# Substitutions in a minibinder against D,D-heptose 1,7-bisphosphate phosphatase

The starting design is an 81-residue minibinder that rests two helices against a patch of helix and loop on D,D-heptose 1,7-bisphosphate phosphatase from Actinomycetes. All structures and binding effects described here are computed rather than measured, and may be mistaken.

Target sequence: MSPVKAVLFDRDGTLVHDVPYNADPDRVHPVEGAREALALLRARGIRTGVVTNQSGVARGLLTDTDVRRVNHRVDELLGPFDVFAVCPHGPDDGCHCRKPQPGMVLWAAGRICTNPADLVVIGDIGADVEAARRAGAHGILVPNGQTRPEETADADHVAPDLLTAVRAVLDGPPKGRVLADERPIQEAYTADSGQGRDA

Starting binder sequence: MRLRRKGSTIIVTLDSGNIILVPVNVGKSHDDEYPRVYKMVRRKLIEFGVSKKEREKVFDPVMYAFVRAFLALREEERRRQ

Here is the predicted structure of the unmutated complex.
Amino acid sequence: MSPVKAVLFDRDGTLVHDVPYNADPDRVHPVEGAREALALLRARGIRTGVVTNQSGVARGLLTDTDVRRVNHRVDELLGPFDVFAVCPHGPDDGCHCRKPQPGMVLWAAGRICTNPADLVVIGDIGADVEAARRAGAHGILVPNGQTRPEETADADHVAPDLLTAVRAVLDGPPKGRVLADERPIQEAYTADSGQGRDA
Amino acid sequence: MRLRRKGSTIIVTLDSGNIILVPVNVGKSHDDEYPRVYKMVRRKLIEFGVSKKEREKVFDPVMYAFVRAFLALREEERRRQ
């Protein structure tokens, strides 16, 4: 039984509201509970990091400077983070870092001197929790309106919000499928959450 | 595929019987070593004719083993100082 030593967060849709291909720091808005969640982790000496796919760079919609500028704003609002891992590649670039591949999680683990098995990755889509699984880390899905119902059904651990996910890891690796006392998951997503999202 | 570590070297034995030796150098930073190991393993897999799909199955456990080895060997080195 090992304590959780670090939490890696997806950025868009998990820590901050998703703005597709955002290059504007003034459009960075933390999700409800994010500040409190990070404060709880830091009070326990748990390291924090960000792992984010930014295919806008490969597509020419963002520069590396745009990504750094937005990440700096995230760090101002919710930091200090111990690591930012960014994948600038597109889906067909043949990298190892773009989630659901585990490269960013593995690299971040080494960077913050933490065995992957002592990490939890928290994100809003299946790619986040799959990257964790492939890295040998723990994963918690925190669904939002963009999360597909099958992603929620397939995740090993689901929490209704970021603060609940973080509270669950304060006591060690996540246990049980649903991490909070809540209505059945099918009630939460049968309102068509999986019908309109571009995959 | 089988993985074994002897000292500071990870030994990767592919199902074909081909072998990749992955030295782990804790005298260098993790930021330098992680990409070097990834690129070296990728190059060897291409030389051995391993398909892109099959290379992905090799990278996950090899890079995991590298991170674990780097951390363990770095800690051993720290204790000797």

On binder helix 1, H30 lies against target W107 and G110, and D31 forms a salt bridge with target R111. Binder Y34 contacts target L106 and W107 and hydrogen bonds to the backbone of G103, while binder Y38 meets target H96.

On helix 2, binder F59 and M63 also contact target H96. Binder D60 hydrogen bonds to that histidine, touches target P102 and forms a salt bridge with target R134. Further along, binder Y64 and V67 cover target L106 and P116, binder R68 hydrogen bonds to target N115, and binder L71 lies along the target loop from C113 to N115.

Substitutions always refer to the binder. Each variant is compared with its parent, the best design up to that point.

## D31R and Y34F

Predicted affinity decreases sharply with D31R and Y34F. The variant cannot be placed reliably on the target, so any explanation rests on the parent's contacts. Arginine would put a positive charge opposite target R111, and phenylalanine lacks the hydroxyl that bonds to the backbone of target G103. Either change could be costly, and the starting design remains the parent.

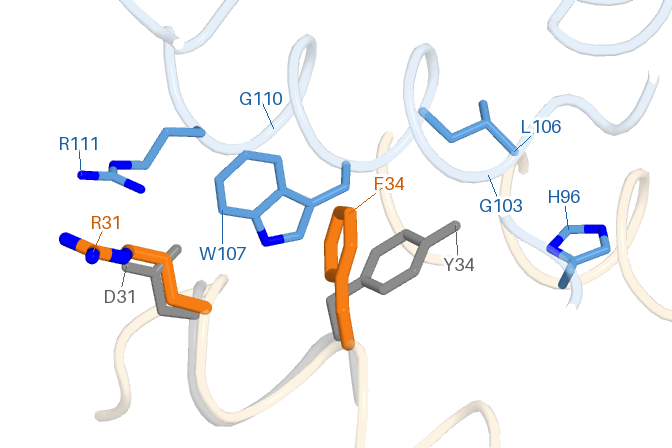
D31R and Y34F laid onto the parent's pose near target G103, W107 and R111, with old side chains in gray, new ones in orange and target residues in blue. The close-ups each come from a single predicted structure, whose polar contacts are dashed; a bond that most other predictions lack is treated as absent in the text.

## Y34W and Y38F

The variant carrying Y34W and Y38F is predicted to bind much more weakly. Tryptophan still contacts target L106 and W107, and phenylalanine still meets target H96. However, position 34 loses its hydrogen bond to target G103, and binder D60 loses its bond to H96. Aromatic contact alone appears insufficient, although the effects of the two substitutions cannot be separated.

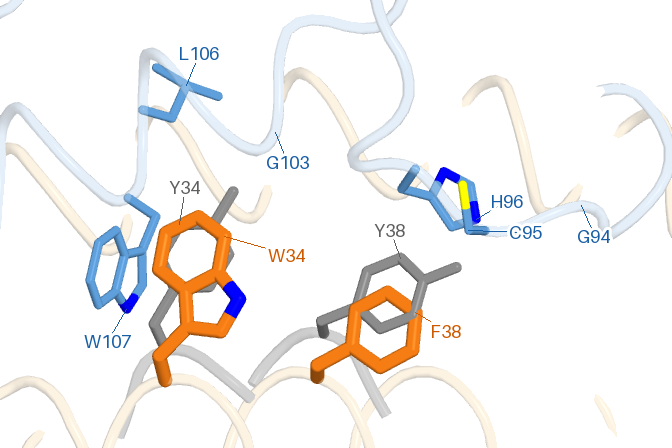
Y34W and Y38F beside target H96, G103, L106 and W107.

## D31R and Y34M

Combining D31R with Y34M is computed to be strongly unfavorable. No dependable binding arrangement emerges. Methionine is hydrophobic, but it offers neither a flat ring for target L106 and W107 nor a hydroxyl for G103. The charge reversal facing target R111 may also contribute.

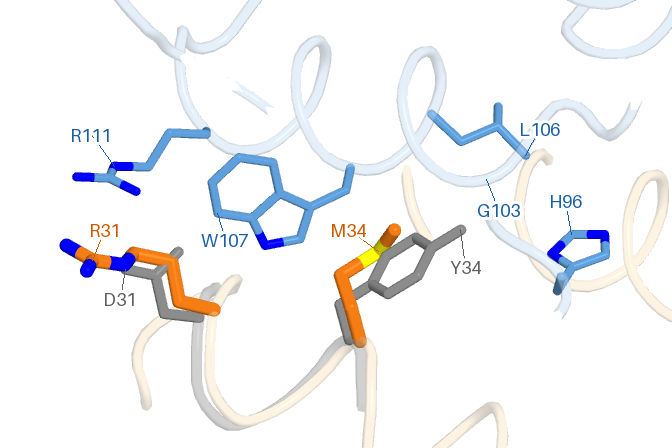
D31R and Y34M superimposed on the parent's pose, with target G103, L106, W107 and R111.

## H30W and V41L

With H30W and V41L, predicted affinity increases. Tryptophan keeps the histidine's contacts with target W107 and G110, extends to R111 and adds a hydrogen bond to the W107 backbone. The indole combines a broad face with an NH donor, which plausibly suits a helix surface left open by glycine. Position 41 has no persistent target contact as either valine or leucine, so H30W is the likelier contributor, though it is not tested alone. Both substitutions are carried forward.

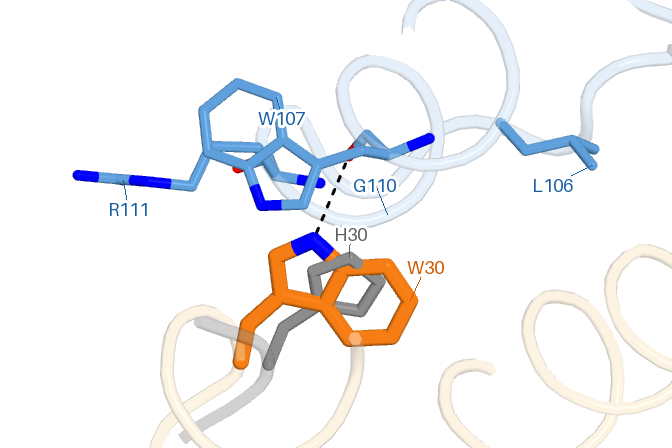
H30W alongside target W107, G110 and R111.

## D31R and F59K

D31R together with F59K is predicted to bind far more weakly than the new parent. Its position on the target is uncertain. The substitutions remove the acidic partner of target R111 and replace the ring beside target H96 with a flexible, charged chain. D31R has now fared poorly with different companions, which suggests charge repulsion, but each companion also alters an interface residue.

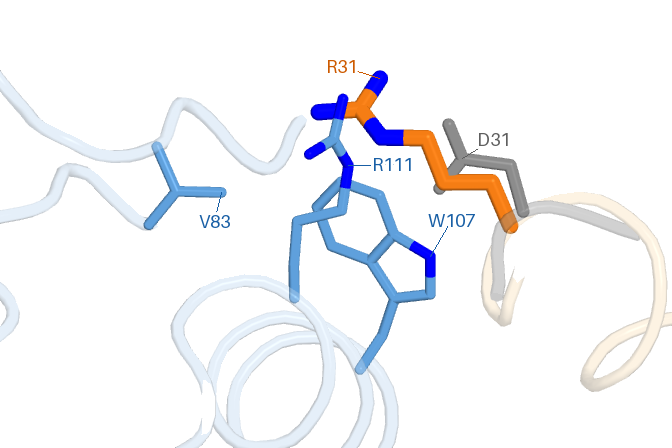
D31R overlaid on the parent's pose near target W107 and R111.

## D31F and D60S

A large decrease in predicted affinity follows D31F and D60S. Phenylalanine makes no lasting target contact, and serine only grazes target L106 and R134, so the salt bridges to R111 and R134 are gone. The binder shifts, and its W30 loses the bond to the target W107 backbone along with contacts to G110 and R111. One or both aspartates probably help hold the helices in register.

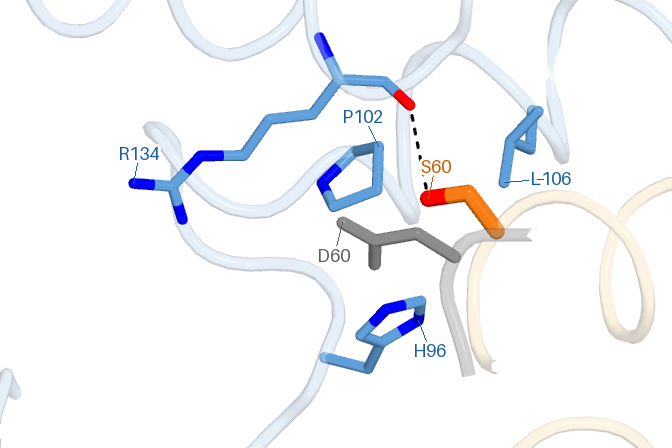
D60S with target H96, P102, L106 and R134.

## Y64W and L71N

The pair Y64W and L71N is computed to be highly unfavorable. Tryptophan keeps the contacts with target L106 and P116. Asparagine still touches target C113 and now hydrogen bonds to N115 and the T114 backbone. Elsewhere, binder R74 gains a bond to the target G110 backbone, while binder D60 loses its close packing against target R134.

These contacts do not readily explain the result. The new hydrogen bonds may fail to repay the cost of removing water from polar groups and giving up leucine's nonpolar surface.

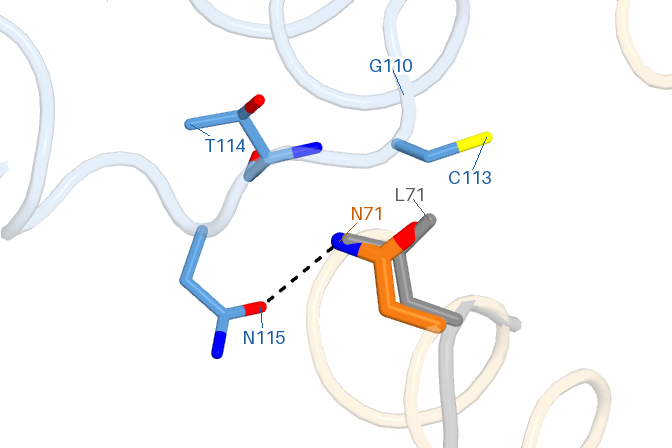
L71N next to target C113, T114 and N115.

## V67P and R68K

Introducing V67P and R68K greatly decreases predicted affinity. The variant has no well-defined placement on the target. In the parent, V67 sits against target L106 and P116, and R68 against target N115. Proline lacks the backbone NH needed within a helix and may distort helix 2. Lysine preserves the charge and seems the milder change, but its share is unknown.

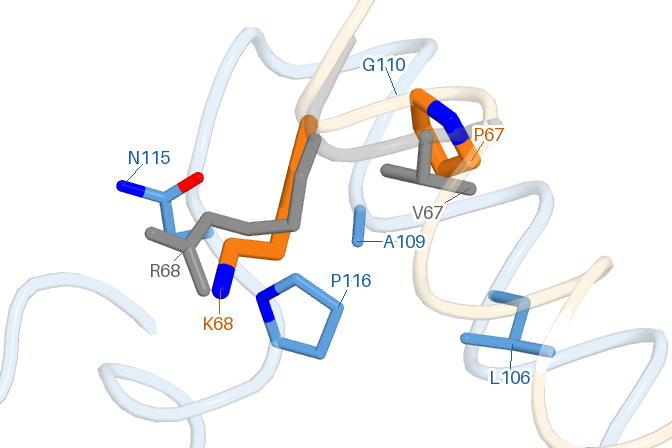
V67P and R68K mapped onto the parent's pose beside target L106, N115 and P116.

## W30F and Y38N

With W30F and Y38N, the design is predicted to bind much more weakly. Phenylalanine retains contact with target W107 and G110, but it cannot donate the backbone hydrogen bond and no longer reaches R111. Asparagine only brushes target H96, and binder D60 loses packing against target R134. Smaller side chains seem to leave both sites less well covered.

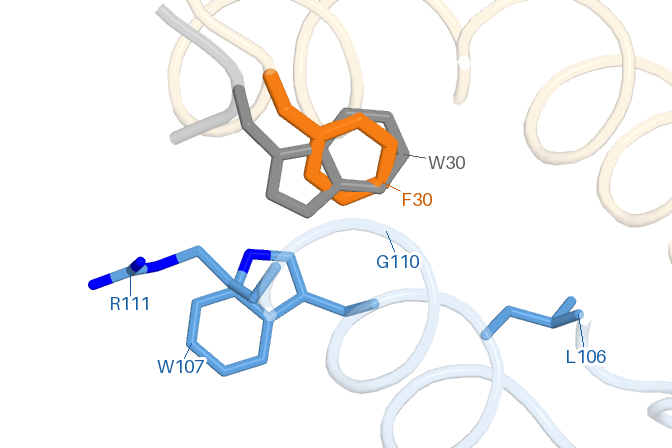
W30F near target W107, G110 and R111.

## Y64F and L71K

Y64F paired with L71K is computed to be very unfavorable. Phenylalanine keeps target L106 and P116 and adds A135, whereas lysine keeps target C113 and T114 but loses N115. Binder E56 gains a hydrogen bond to target Q101, and binder D60 again loses packing against target R134.

The contact changes are modest for so large an effect. As with the L71N variant, a polar group replaces leucine, hinting that this loop prefers a nonpolar partner. Both variants also change position 64, however.

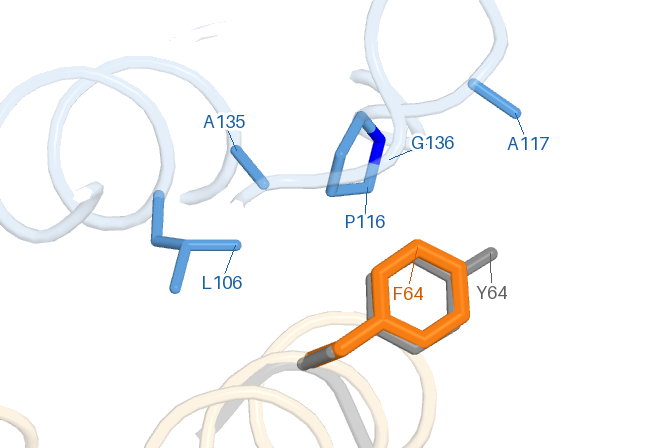
Y64F among target L106, P116 and A135.

## D31E and K52N

Predicted affinity decreases markedly for D31E with K52N. Glutamate preserves the salt bridge to target R111 but loses the aspartate's packing against it. Position 52 gives up only a marginal contact with target G94. Side-chain length may therefore matter at position 31 as well as charge, although an effect of removing the lysine cannot be excluded.

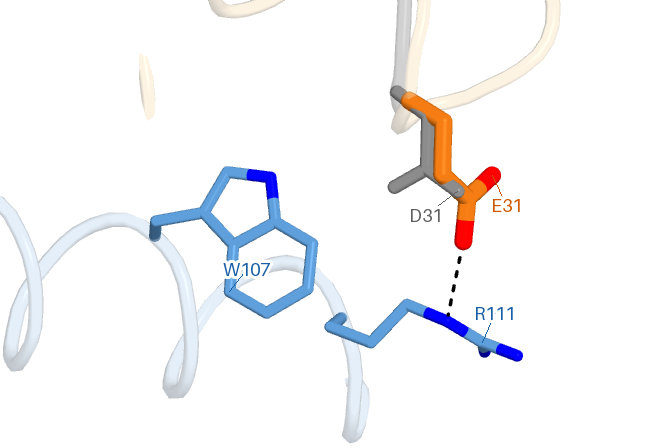
D31E with target W107 and R111.

## M40N and Y64L

The variant with M40N and Y64L is predicted to bind more tightly. Leucine maintains the contacts with target L106 and P116 and adds A135, while position 40 has no consistent target contact before or after. A compact aliphatic side chain may fit this nonpolar patch better than tyrosine.

Phenylalanine also reaches A135 in the Y64F and L71K variant, so that contact does not guarantee a gain, and M40N could act indirectly. Both substitutions join H30W and V41L in the new parent.

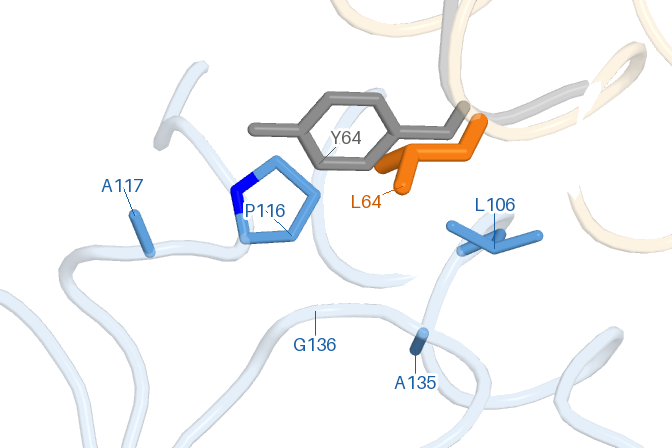
Y64L among target L106, P116 and A135.

## Y34L and R74W

Adding Y34L and R74W causes a steep decrease in predicted affinity. Leucine touches target W107 but loses L106 and the bond to the G103 backbone. Tryptophan at position 74 contacts target C113, as arginine does in the parent. Binder D31 gains a hydrogen bond to target W107, but binder F59 and M63 lose contact with target H96, and binder D60 loses its bond to it. This suggests that Y34 may also help seat the neighboring part of the interface.

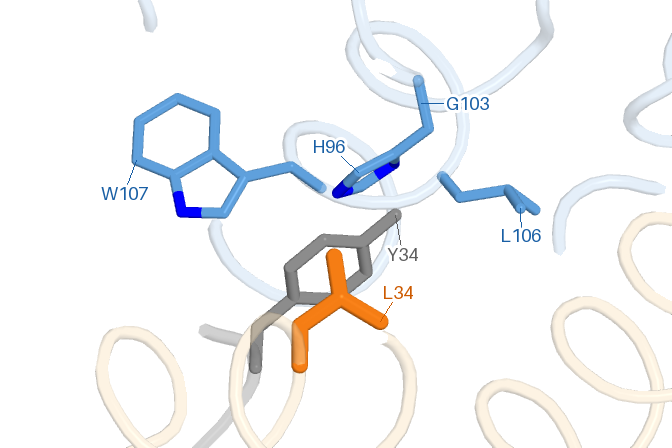
Y34L beside target H96, G103, L106 and W107.

## D60N and V67A

Together, D60N and V67A are computed to be strongly unfavorable. Asparagine stays against target P102 and bonds to Q101, but it loses the R134 salt bridge and the H96 hydrogen bond. Alanine loses target P116 and scarcely reaches L106.

Nearby contacts rearrange: binder Y34 now touches and bonds to target H96, and binder E56 bonds to target Q101, while binder F59 and L71 lose target H96 and T114, respectively. The added hydrogen bonds apparently do not offset the lost charge pairing and nonpolar contact.

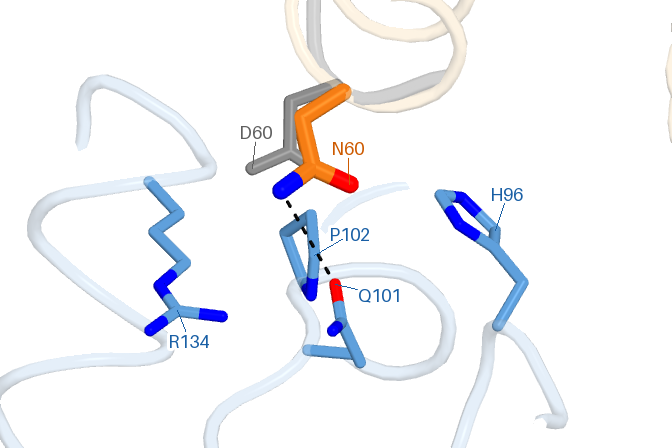
D60N with target H96, Q101, P102 and R134.

## W30L and D31W

W30L with D31W is predicted to bind far more weakly. No reliable complex is obtained. Leucine lacks the indole that spans target W107, G110 and R111, and tryptophan at position 31 puts neutral bulk where a carboxylate pairs with R111. Together they probably undermine the hold of helix 1, and the parent is retained.

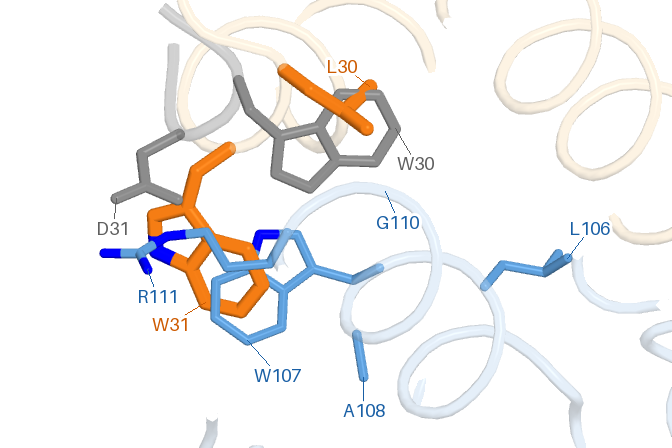
W30L and D31W placed on the parent's pose near target W107, G110 and R111.

## The design carrying H30W, M40N, V41L and Y64L

The best design overall carries H30W, M40N, V41L and Y64L. It is predicted to bind much more tightly than the starting design, and its interface is modelled with confidence.

Final binder sequence: MRLRRKGSTIIVTLDSGNIILVPVNVGKSWDDEYPRVYKNLRRKLIEFGVSKKEREKVFDPVMLAFVRAFLALREEERRRQ

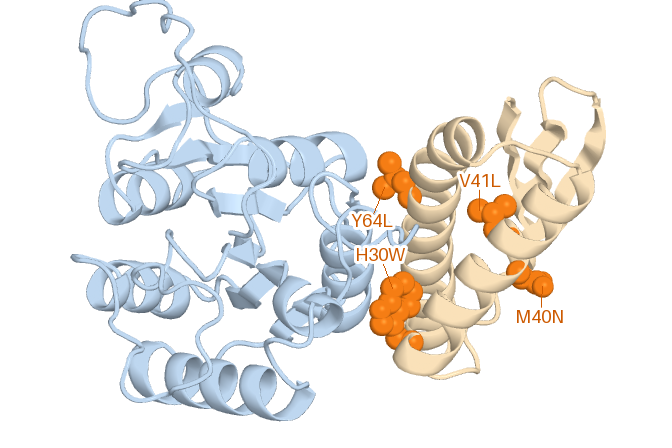
The whole final complex, with the target in pale blue, the binder in pale orange and the side chains of H30W, M40N, V41L and Y64L as orange spheres.

## What the predictions favor

Because the substitutions come in pairs, preferences at single positions are inferences. On binder helix 1, the predictions favor aromatic side chains that also hydrogen bond to the target backbone: tryptophan at position 30 for target W107, and tyrosine at 34 for target G103. Aspartates at binder positions 31 and 60 supply short acidic partners for target R111 and R134. Binder Y38, F59 and M63 provide bulky surfaces around target H96.

On helix 2, the predictions favor medium-sized aliphatic residues: leucine at 64 and valine at 67 over target L106 and P116, and leucine at 71 along target C113 to N115.

They disfavor reversing or removing the acidic charges, lengthening D31, dropping the hydrogen bond donors at positions 30 and 34, introducing polar residues at 59 or 71, and placing proline within helix 2. Extra hydrogen bonds are not expected to help when they come at the expense of salt bridges or close nonpolar packing.